# Editing a minibinder against a DUF2786 domain-containing protein

The starting design was a 68-residue minibinder that lay across two patches of its target, a DUF2786 domain-containing protein. Everything said here about structures, contacts and binding comes from computational prediction, not measurement.

Target sequence: MRDEKLLGKIAALLRQAEGTDNEHEAQTFMQAAQRLATAASIDIAVARAHDPAARAATVPISRQVTIGEAGKRGLRTYVLLFVAIAHANDVKVDVAHNSTYVLAYGFPGDIDSVETLYSSLVVQMVAASDAYLKSGAYKGETAARVVTRDNGWRRRRVVEEKPLSAITARLNFQTAFADRIGKRLTDAREEARQQAQEAERAASTASTAIALRDKEIEINDFHSQESTARGTWRSSSASSGYSDAARQAGDRAGRRARLGVEPELSSRRRLPRDVG

Starting binder: MRYKNVSAEIQKVNGRYYLVAILLDGKSYDPDDNIALFQLSKDEVKNFSLKKWYKKIMKELQDVYQLD

Backbone model:
Amino acid sequence: MRDEKLLGKIAALLRQAEGTDNEHEAQTFMQAAQRLATAASIDIAVARAHDPAARAATVPISRQVTIGEAGKRGLRTYVLLFVAIAHANDVKVDVAHNSTYVLAYGFPGDIDSVETLYSSLVVQMVAASDAYLKSGAYKGETAARVVTRDNGWRRRRVVEEKPLSAITARLNFQTAFADRIGKRLTDAREEARQQAQEAERAASTASTAIALRDKEIEINDFHSQESTARGTWRSSSASSGYSDAARQAGDRAGRRARLGVEPELSSRRRLPRDVG
Amino acid sequence: MRYKNVSAEIQKVNGRYYLVAILLDGKSYDPDDNIALFQLSKDEVKNFSLKKWYKKIMKELQDVYQLD
């Protein structure tokens, strides 16, 4: 459903965000990429509401998306980023028990948009957290967690503070980064939905709001029928290390996220580019 | 679903405040203790709103499921 020109334009907008040191400009390009994805998704939903042939041509699917290798720490934060992007794009997610892959449920074009955004944003999240760790800013900070203590007559749950390890710092940084990205993409989606509803005011056909609700119901029904998941996935727990300092750093990085590396390892920012 | 008693467990450690649990009729919101630990600012403690924190925590429970 979603064509290569649209995905290429989304990727190009993400690359333009990388080409600026201005935080507001970077935010603008990311919001434009999300608004473009949302607008295309709305057009499809509205067409399906009015046309049985369009409805038959586009159905929800499930797709397996690899997150990482078994045994690596931190895969949960990659999943959290994927989930944040998926929520902004009408995609439901089931997570493998070791977080090495997800099953994405939704329309093929929406899943394509999620994977395009994820492939760019995960690289930036890793690069930002690596830079944060290399700066040494986490050294001297503490992490908190809940532990069970036995004081000789009862067991109780207490908060302990311990020195902030690099691993705990990375996880807290990345969690806050992913959360900020999710907020930015959701804001952009709501702007695109508002614009579509305003443009529809003169229309005499089915409203955008009805088409989007019907789409949500269809995806929920499909997920309910196809999912073998047994429980709710959680991104963190009280027994995990919590660092407010690392989360503040991750949130700042998420506000300044610059996208637009070519898939993977590009350094060609200074070269002229043809966009299709 | 209505709860008769809703309360919060807040602990102070080394001058910092942490929201540890929200208790619904005496039970932890997350009986498996998987609720994310939250650090509270002094303003958040002074102006603590159980309703706002319950809503925030419920919003952070995403509709995401765990495969075997």

At one patch, the binder's sheet rested Val13, Tyr18 and Leu37 on a target surface that included Ala144, Val146 and Val159, with polar side chains gathered around target Glu161. At the other, binder residues 64 to 67 formed a strand whose backbone hydrogen-bonded to target Val95, Arg230, Gly231 and Trp233.

## Round 1: Asp33Tyr and Leu61Glu

Asp33Tyr with Leu61Glu was disfavored by the calculation relative to the starting design. Binder Asp33 had formed a salt bridge with target Arg157, and binder Leu61 had leaned against target Arg234. The variant could not be placed reliably, so its new contacts were unknown. Losing either the charge pair or the nonpolar contact could have been responsible.

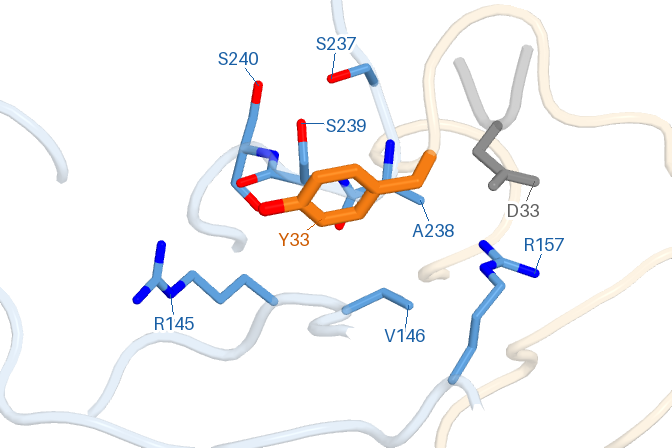
Asp33Tyr overlaid on the earlier pose, with the old side chain in gray, the new one in orange, and target residues including Arg157 and Ala238 in blue. Here and below, any dashes link polar atoms that lie close in one sampled model; the text counts only contacts that most of the models share.

## Round 2: Asn34His and Gln62His

Predicted binding was greatly reduced by Asn34His and Gln62His. Both binder loop residues had only grazed the target, Asn34 near Arg234 and Ser236 to Ala238, and Gln62 near Leu80, Val83 and Thr232. No dependable pose emerged, and such light contacts did not explain so large a loss.

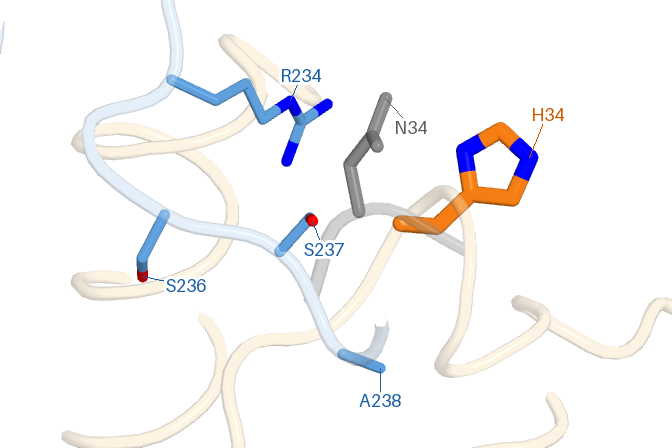
Asn34His superimposed on the earlier pose beside target Arg234, Ser236, Ser237 and Ala238.

## Round 3: Val13Lys and Gln39Leu

The combination of Val13Lys and Gln39Leu was computed to be unfavorable. Binder Val13 had sat against target Val159 and Glu161, and binder Gln39 against target Tyr242 and Asp244. The variant's placement was uncertain. Lysine may have fitted less neatly than compact valine, or leucine may have been a poor neighbor for the aspartate.

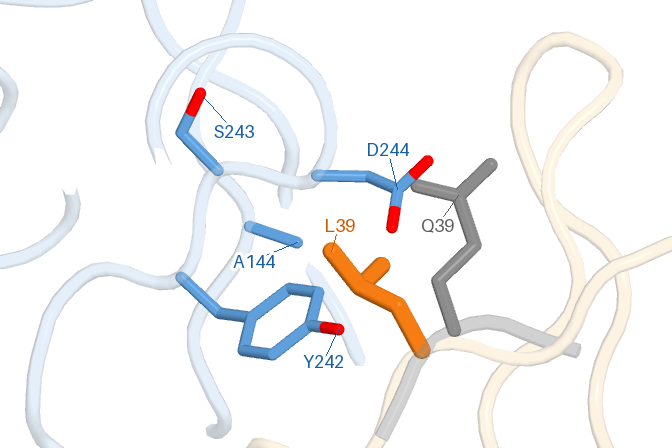
Gln39Leu laid onto the earlier pose near target Tyr242 and Asp244.

## Round 4: Val13Trp and Asp33Gln

The calculation strongly disfavored Val13Trp with Asp33Gln. Glutamine removed the charge that had paired with target Arg157, while tryptophan put a large ring where valine had met target Val159 and Glu161. Crowding and lost attraction were both plausible, but without a trustworthy pose or single edits, neither could be singled out.

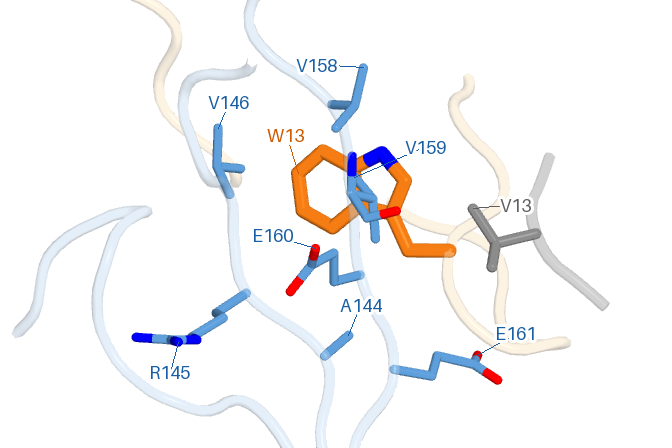
Val13Trp overlaid on the earlier pose, with target Val146, Val159 and Glu161.

## Round 5: Asp30Ser

On its own, Asp30Ser sharply reduced predicted binding. Binder Asp30 had made a salt bridge with target Arg234, which neutral serine cannot do, and the variant had no well-defined pose. Aspartates also often stabilize turns, so the cost may have come from the loop's shape or overall charge as much as from that particular bridge.

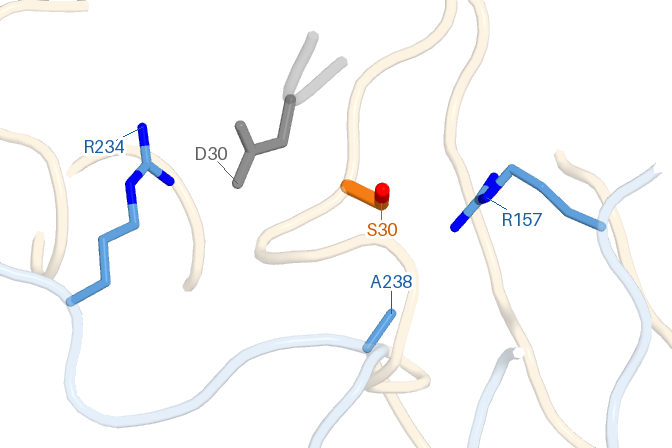
Asp30Ser placed on the earlier pose alongside target Arg157, Arg234 and Ala238.

## Round 6: Tyr65Ser

Tyr65Ser was computed to be highly unfavorable. Binder Tyr65 had touched target His223 while its backbone hydrogen-bonded to target Val95. Serine could in principle keep that bond, yet no reliable complex was predicted. One possible reason is that a small, flexible residue held the strand less firmly in its pairing shape.

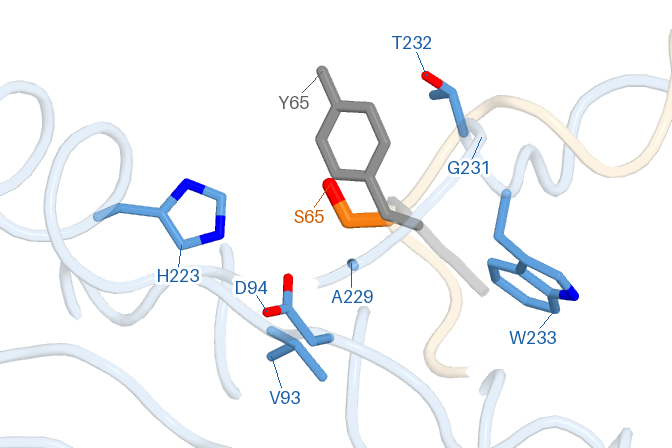
Tyr65Ser among target Asp94, His223 and Trp233.

## Round 7: Gln39Glu and Tyr65Leu

Together, Gln39Glu and Tyr65Leu were heavily disfavored by the calculation, leaving the starting design as the current lead. With the pose unresolved, only the old contacts offered clues. Glutamate would bring a negative charge close to target Asp244, and leucine, a weaker strand former than tyrosine, might support the pairing with target Val95 less well.

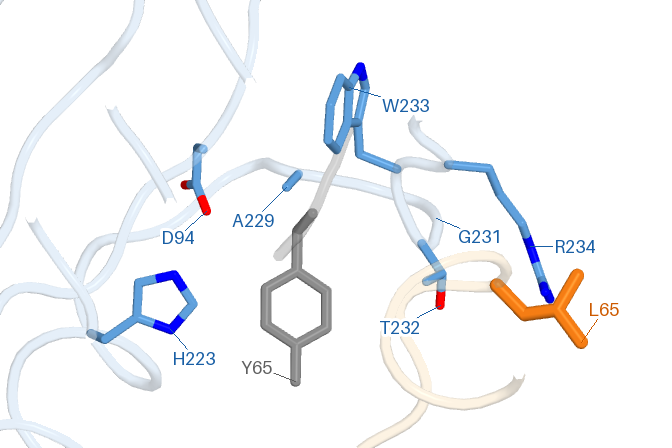
Tyr65Leu superimposed on the earlier pose near target Asp94, His223 and Trp233.

## Round 8: Arg16Tyr and Leu67Met

Arg16Tyr plus Leu67Met greatly reduced predicted binding. Binder Arg16 had formed a salt bridge with target Glu161 and a hydrogen bond to Thr142. Binder Leu67 had nestled among target Asp94, Val95, Ala96, Tyr101, Leu103 and Ala229. The new contacts could not be assigned, but tyrosine lacks the positive charge, and flexible methionine may have filled the pocket less well than branched leucine.

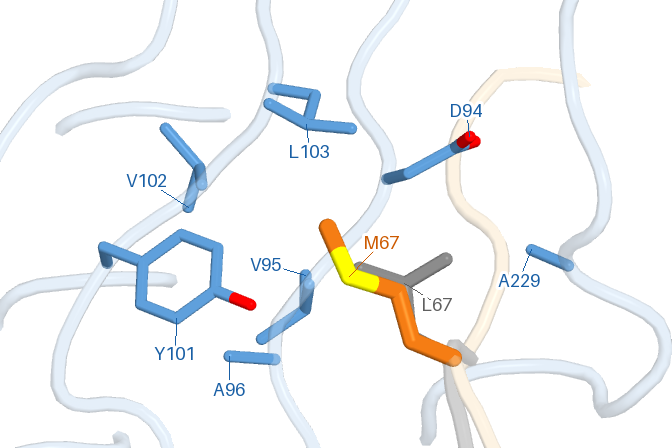
Leu67Met with target Val95, Ala96, Tyr101, Leu103 and Ala229.

## Round 9: Leu37Ile and Gln62Lys

Leu37Ile with Gln62Lys was favored by the calculation, and both edits entered the current lead. Binder Ile37 kept leucine's contacts with target Ala144, Val146 and Tyr242 and exchanged Arg145 for Val159. Binder Lys62 made no persistent contact where glutamine had brushed the surface. Isoleucine suits strands and may have fitted this nonpolar patch better, although the edits were not separated.

Elsewhere, binder Val20 reached target Val146. Target Arg234 gained a backbone hydrogen bond with binder Asp33 and lost its salt bridge to binder Asp30, so that bridge appeared dispensable here, with the aspartate itself still present.

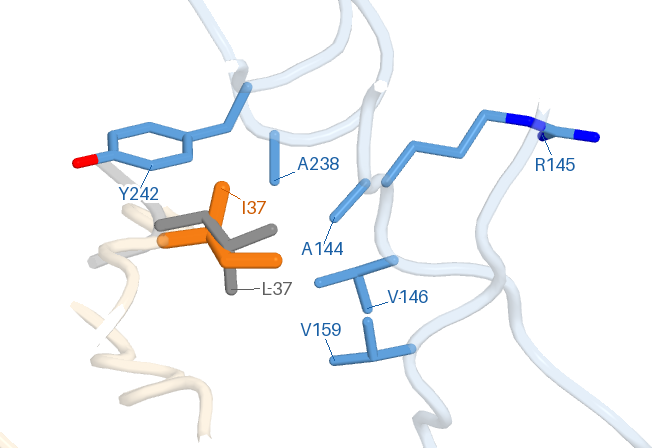
Leu37Ile beside target Ala144, Val146, Val159 and Tyr242.

## Round 10: Ile37Phe and Leu61Met

Against the current lead, Ile37Phe with Leu61Met was computed to be very unfavorable. Binder Ile37 had fitted among target Ala144, Val146, Val159 and Tyr242, and binder Leu61 had rested on target Arg234. No convincing pose was found. The phenyl ring may have been too bulky, though methionine could also have contributed.

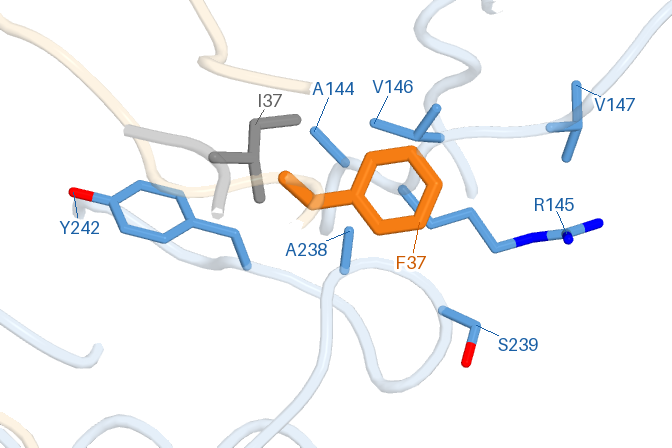
Ile37Phe laid onto the earlier pose among target Ala144, Val146 and Tyr242.

## Round 11: Ile22Gln

Predicted binding was improved by Ile22Gln, which was carried forward. Binder Ile22 had pressed against target Arg157, whereas glutamine only skimmed it. The gains appeared elsewhere: binder Ile35 made a backbone hydrogen bond to target Ser236, binder Asp63 formed a salt bridge with target Arg234, and binder Tyr65 met target Asp94. A polar residue beside the arginine may have let the interface settle differently.

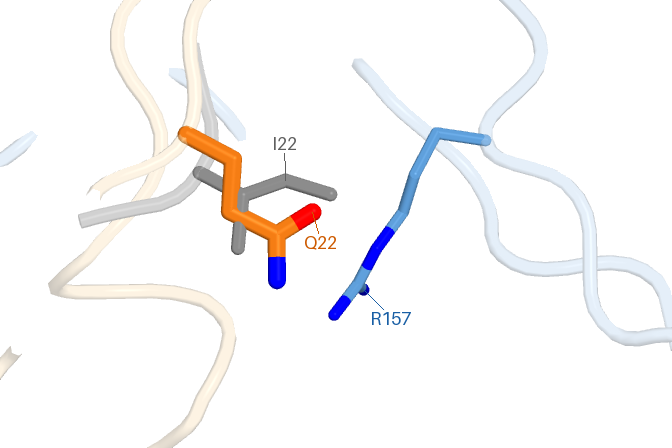
Ile22Gln next to target Arg157.

## Round 12: Val64Tyr

Val64Tyr left predicted binding essentially unchanged, and the current lead stayed as it was. Like valine, binder Tyr64 contacted target Val83 and Trp233 and paired with the Trp233 backbone, and it also reached Leu80. The hydrogen bond from binder Ile35 to target Ser236 disappeared, as did a like-charge approach between binder Glu60 and target Asp179. These changes may have offset one another.

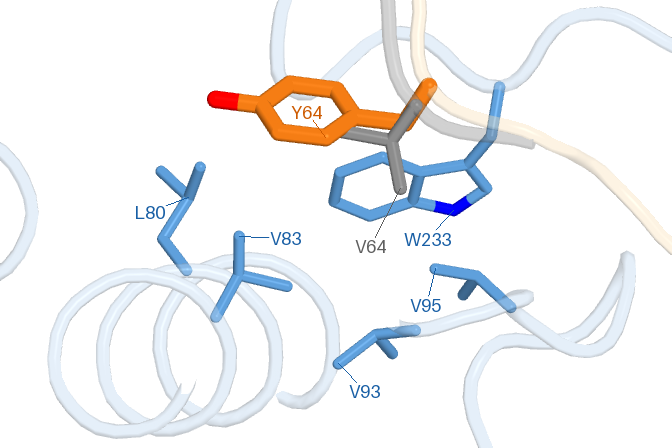
Val64Tyr with target Leu80, Val83 and Trp233.

## Round 13: Val64Phe and Gln66Leu

Val64Phe with Gln66Leu was computed to be about neutral and was not kept. Binder Phe64 added a contact with target Leu80. Binder Leu66 gave up glutamine's hydrogen bond to target His97 but still lay against His97, Gly231, Thr232 and Trp233. Both positions kept their backbone hydrogen bonds, suggesting that strand pairing mattered more here than the exact side chains.

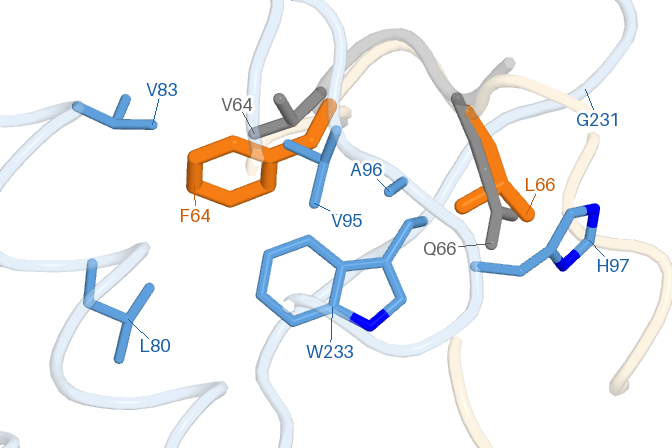
Val64Phe and Gln66Leu near target Leu80, Val83, His97 and Trp233.

## Round 14: Val64Tyr and Tyr65Pro

The calculation favored Val64Tyr with Tyr65Pro, and both joined the current lead. Binder Tyr64 retained valine's contacts with target Val83 and Trp233. Binder Pro65 lost target His223 but kept Asp94 and the backbone bond to Val95, presumably through its carbonyl, since proline has no amide hydrogen. Binder Lys59 gained contact with target Asp179, while binder Ile35 lost its bond to target Ser236.

Because Val64Tyr alone had been neutral, the gain pointed to proline, by itself or in concert with Tyr64. Its ring may have fixed the backbone in a suitable shape, which serine and leucine could not enforce.

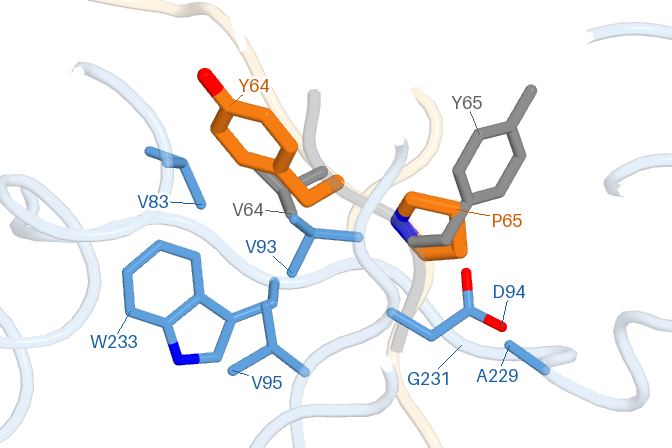
Val64Tyr and Tyr65Pro alongside target Val83, Asp94, Val95 and Trp233.

## Round 15: Asp63Asn and Tyr64Lys

Predicted binding was reduced by Asp63Asn and Tyr64Lys, and neither was kept. Binder Asn63 still touched target Thr232 and Arg234. Binder Lys64 preserved tyrosine's contacts and added target Val95, while binder Asp33 gained packing against target Arg234. The contacts alone did not explain the decline. Placing lysine among nonpolar residues, or removing a negative charge near Arg234, may have been costly.

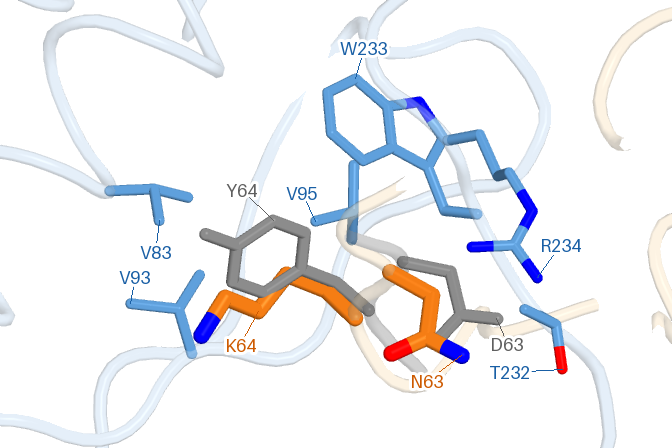
Asp63Asn and Tyr64Lys with target Val83, Val95, Trp233 and Arg234.

## What the predictions favor

The best design came from round 14 and carried Ile22Gln, Leu37Ile, Gln62Lys, Val64Tyr and Tyr65Pro. Its predicted binding was greatly improved over the start, and its interface was modelled with confidence.

Final binder: MRYKNVSAEIQKVNGRYYLVAQLLDGKSYDPDDNIAIFQLSKDEVKNFSLKKWYKKIMKELKDYPQLD

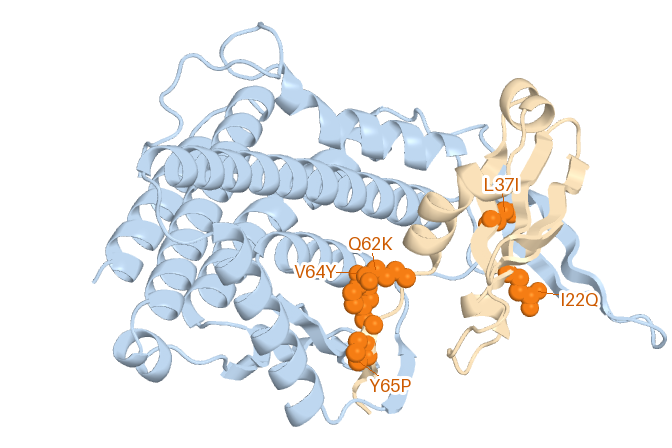
The whole final complex, with the target in pale blue, the binder in pale orange, and side chains that differ from the start as orange spheres.

The predictions favor a binder strand at positions 64 to 67 that pairs with the backbone of target Val95, Arg230, Gly231 and Trp233. Its preferred form has valine or an aromatic residue at 64, proline at 65 (tested only beside Tyr64), glutamine or leucine at 66, and leucine at 67, in the pocket by target Tyr101 and Leu103.

On the binder's sheet, they favor compact, branched side chains at 13 and 37 against target Val159 and its neighbors, with glutamine at 22. In the best model, binder Asn14, Arg16 and Tyr18 surrounded target Glu161, and binder Asp32, Glu60 and Asp68 paired with target Arg157, Arg247 and Arg230, respectively.

The clearest things to avoid are serine at binder position 30 or 65. Bulky rings at 13 or 37, lysine at 13 or 64, histidines at 34 and 62, and replacements of Arg16, Asp33, Gln39, Leu61, Asp63 or Leu67 also accompanied reduced predicted binding, but only in paired edits, so their individual costs remain uncertain.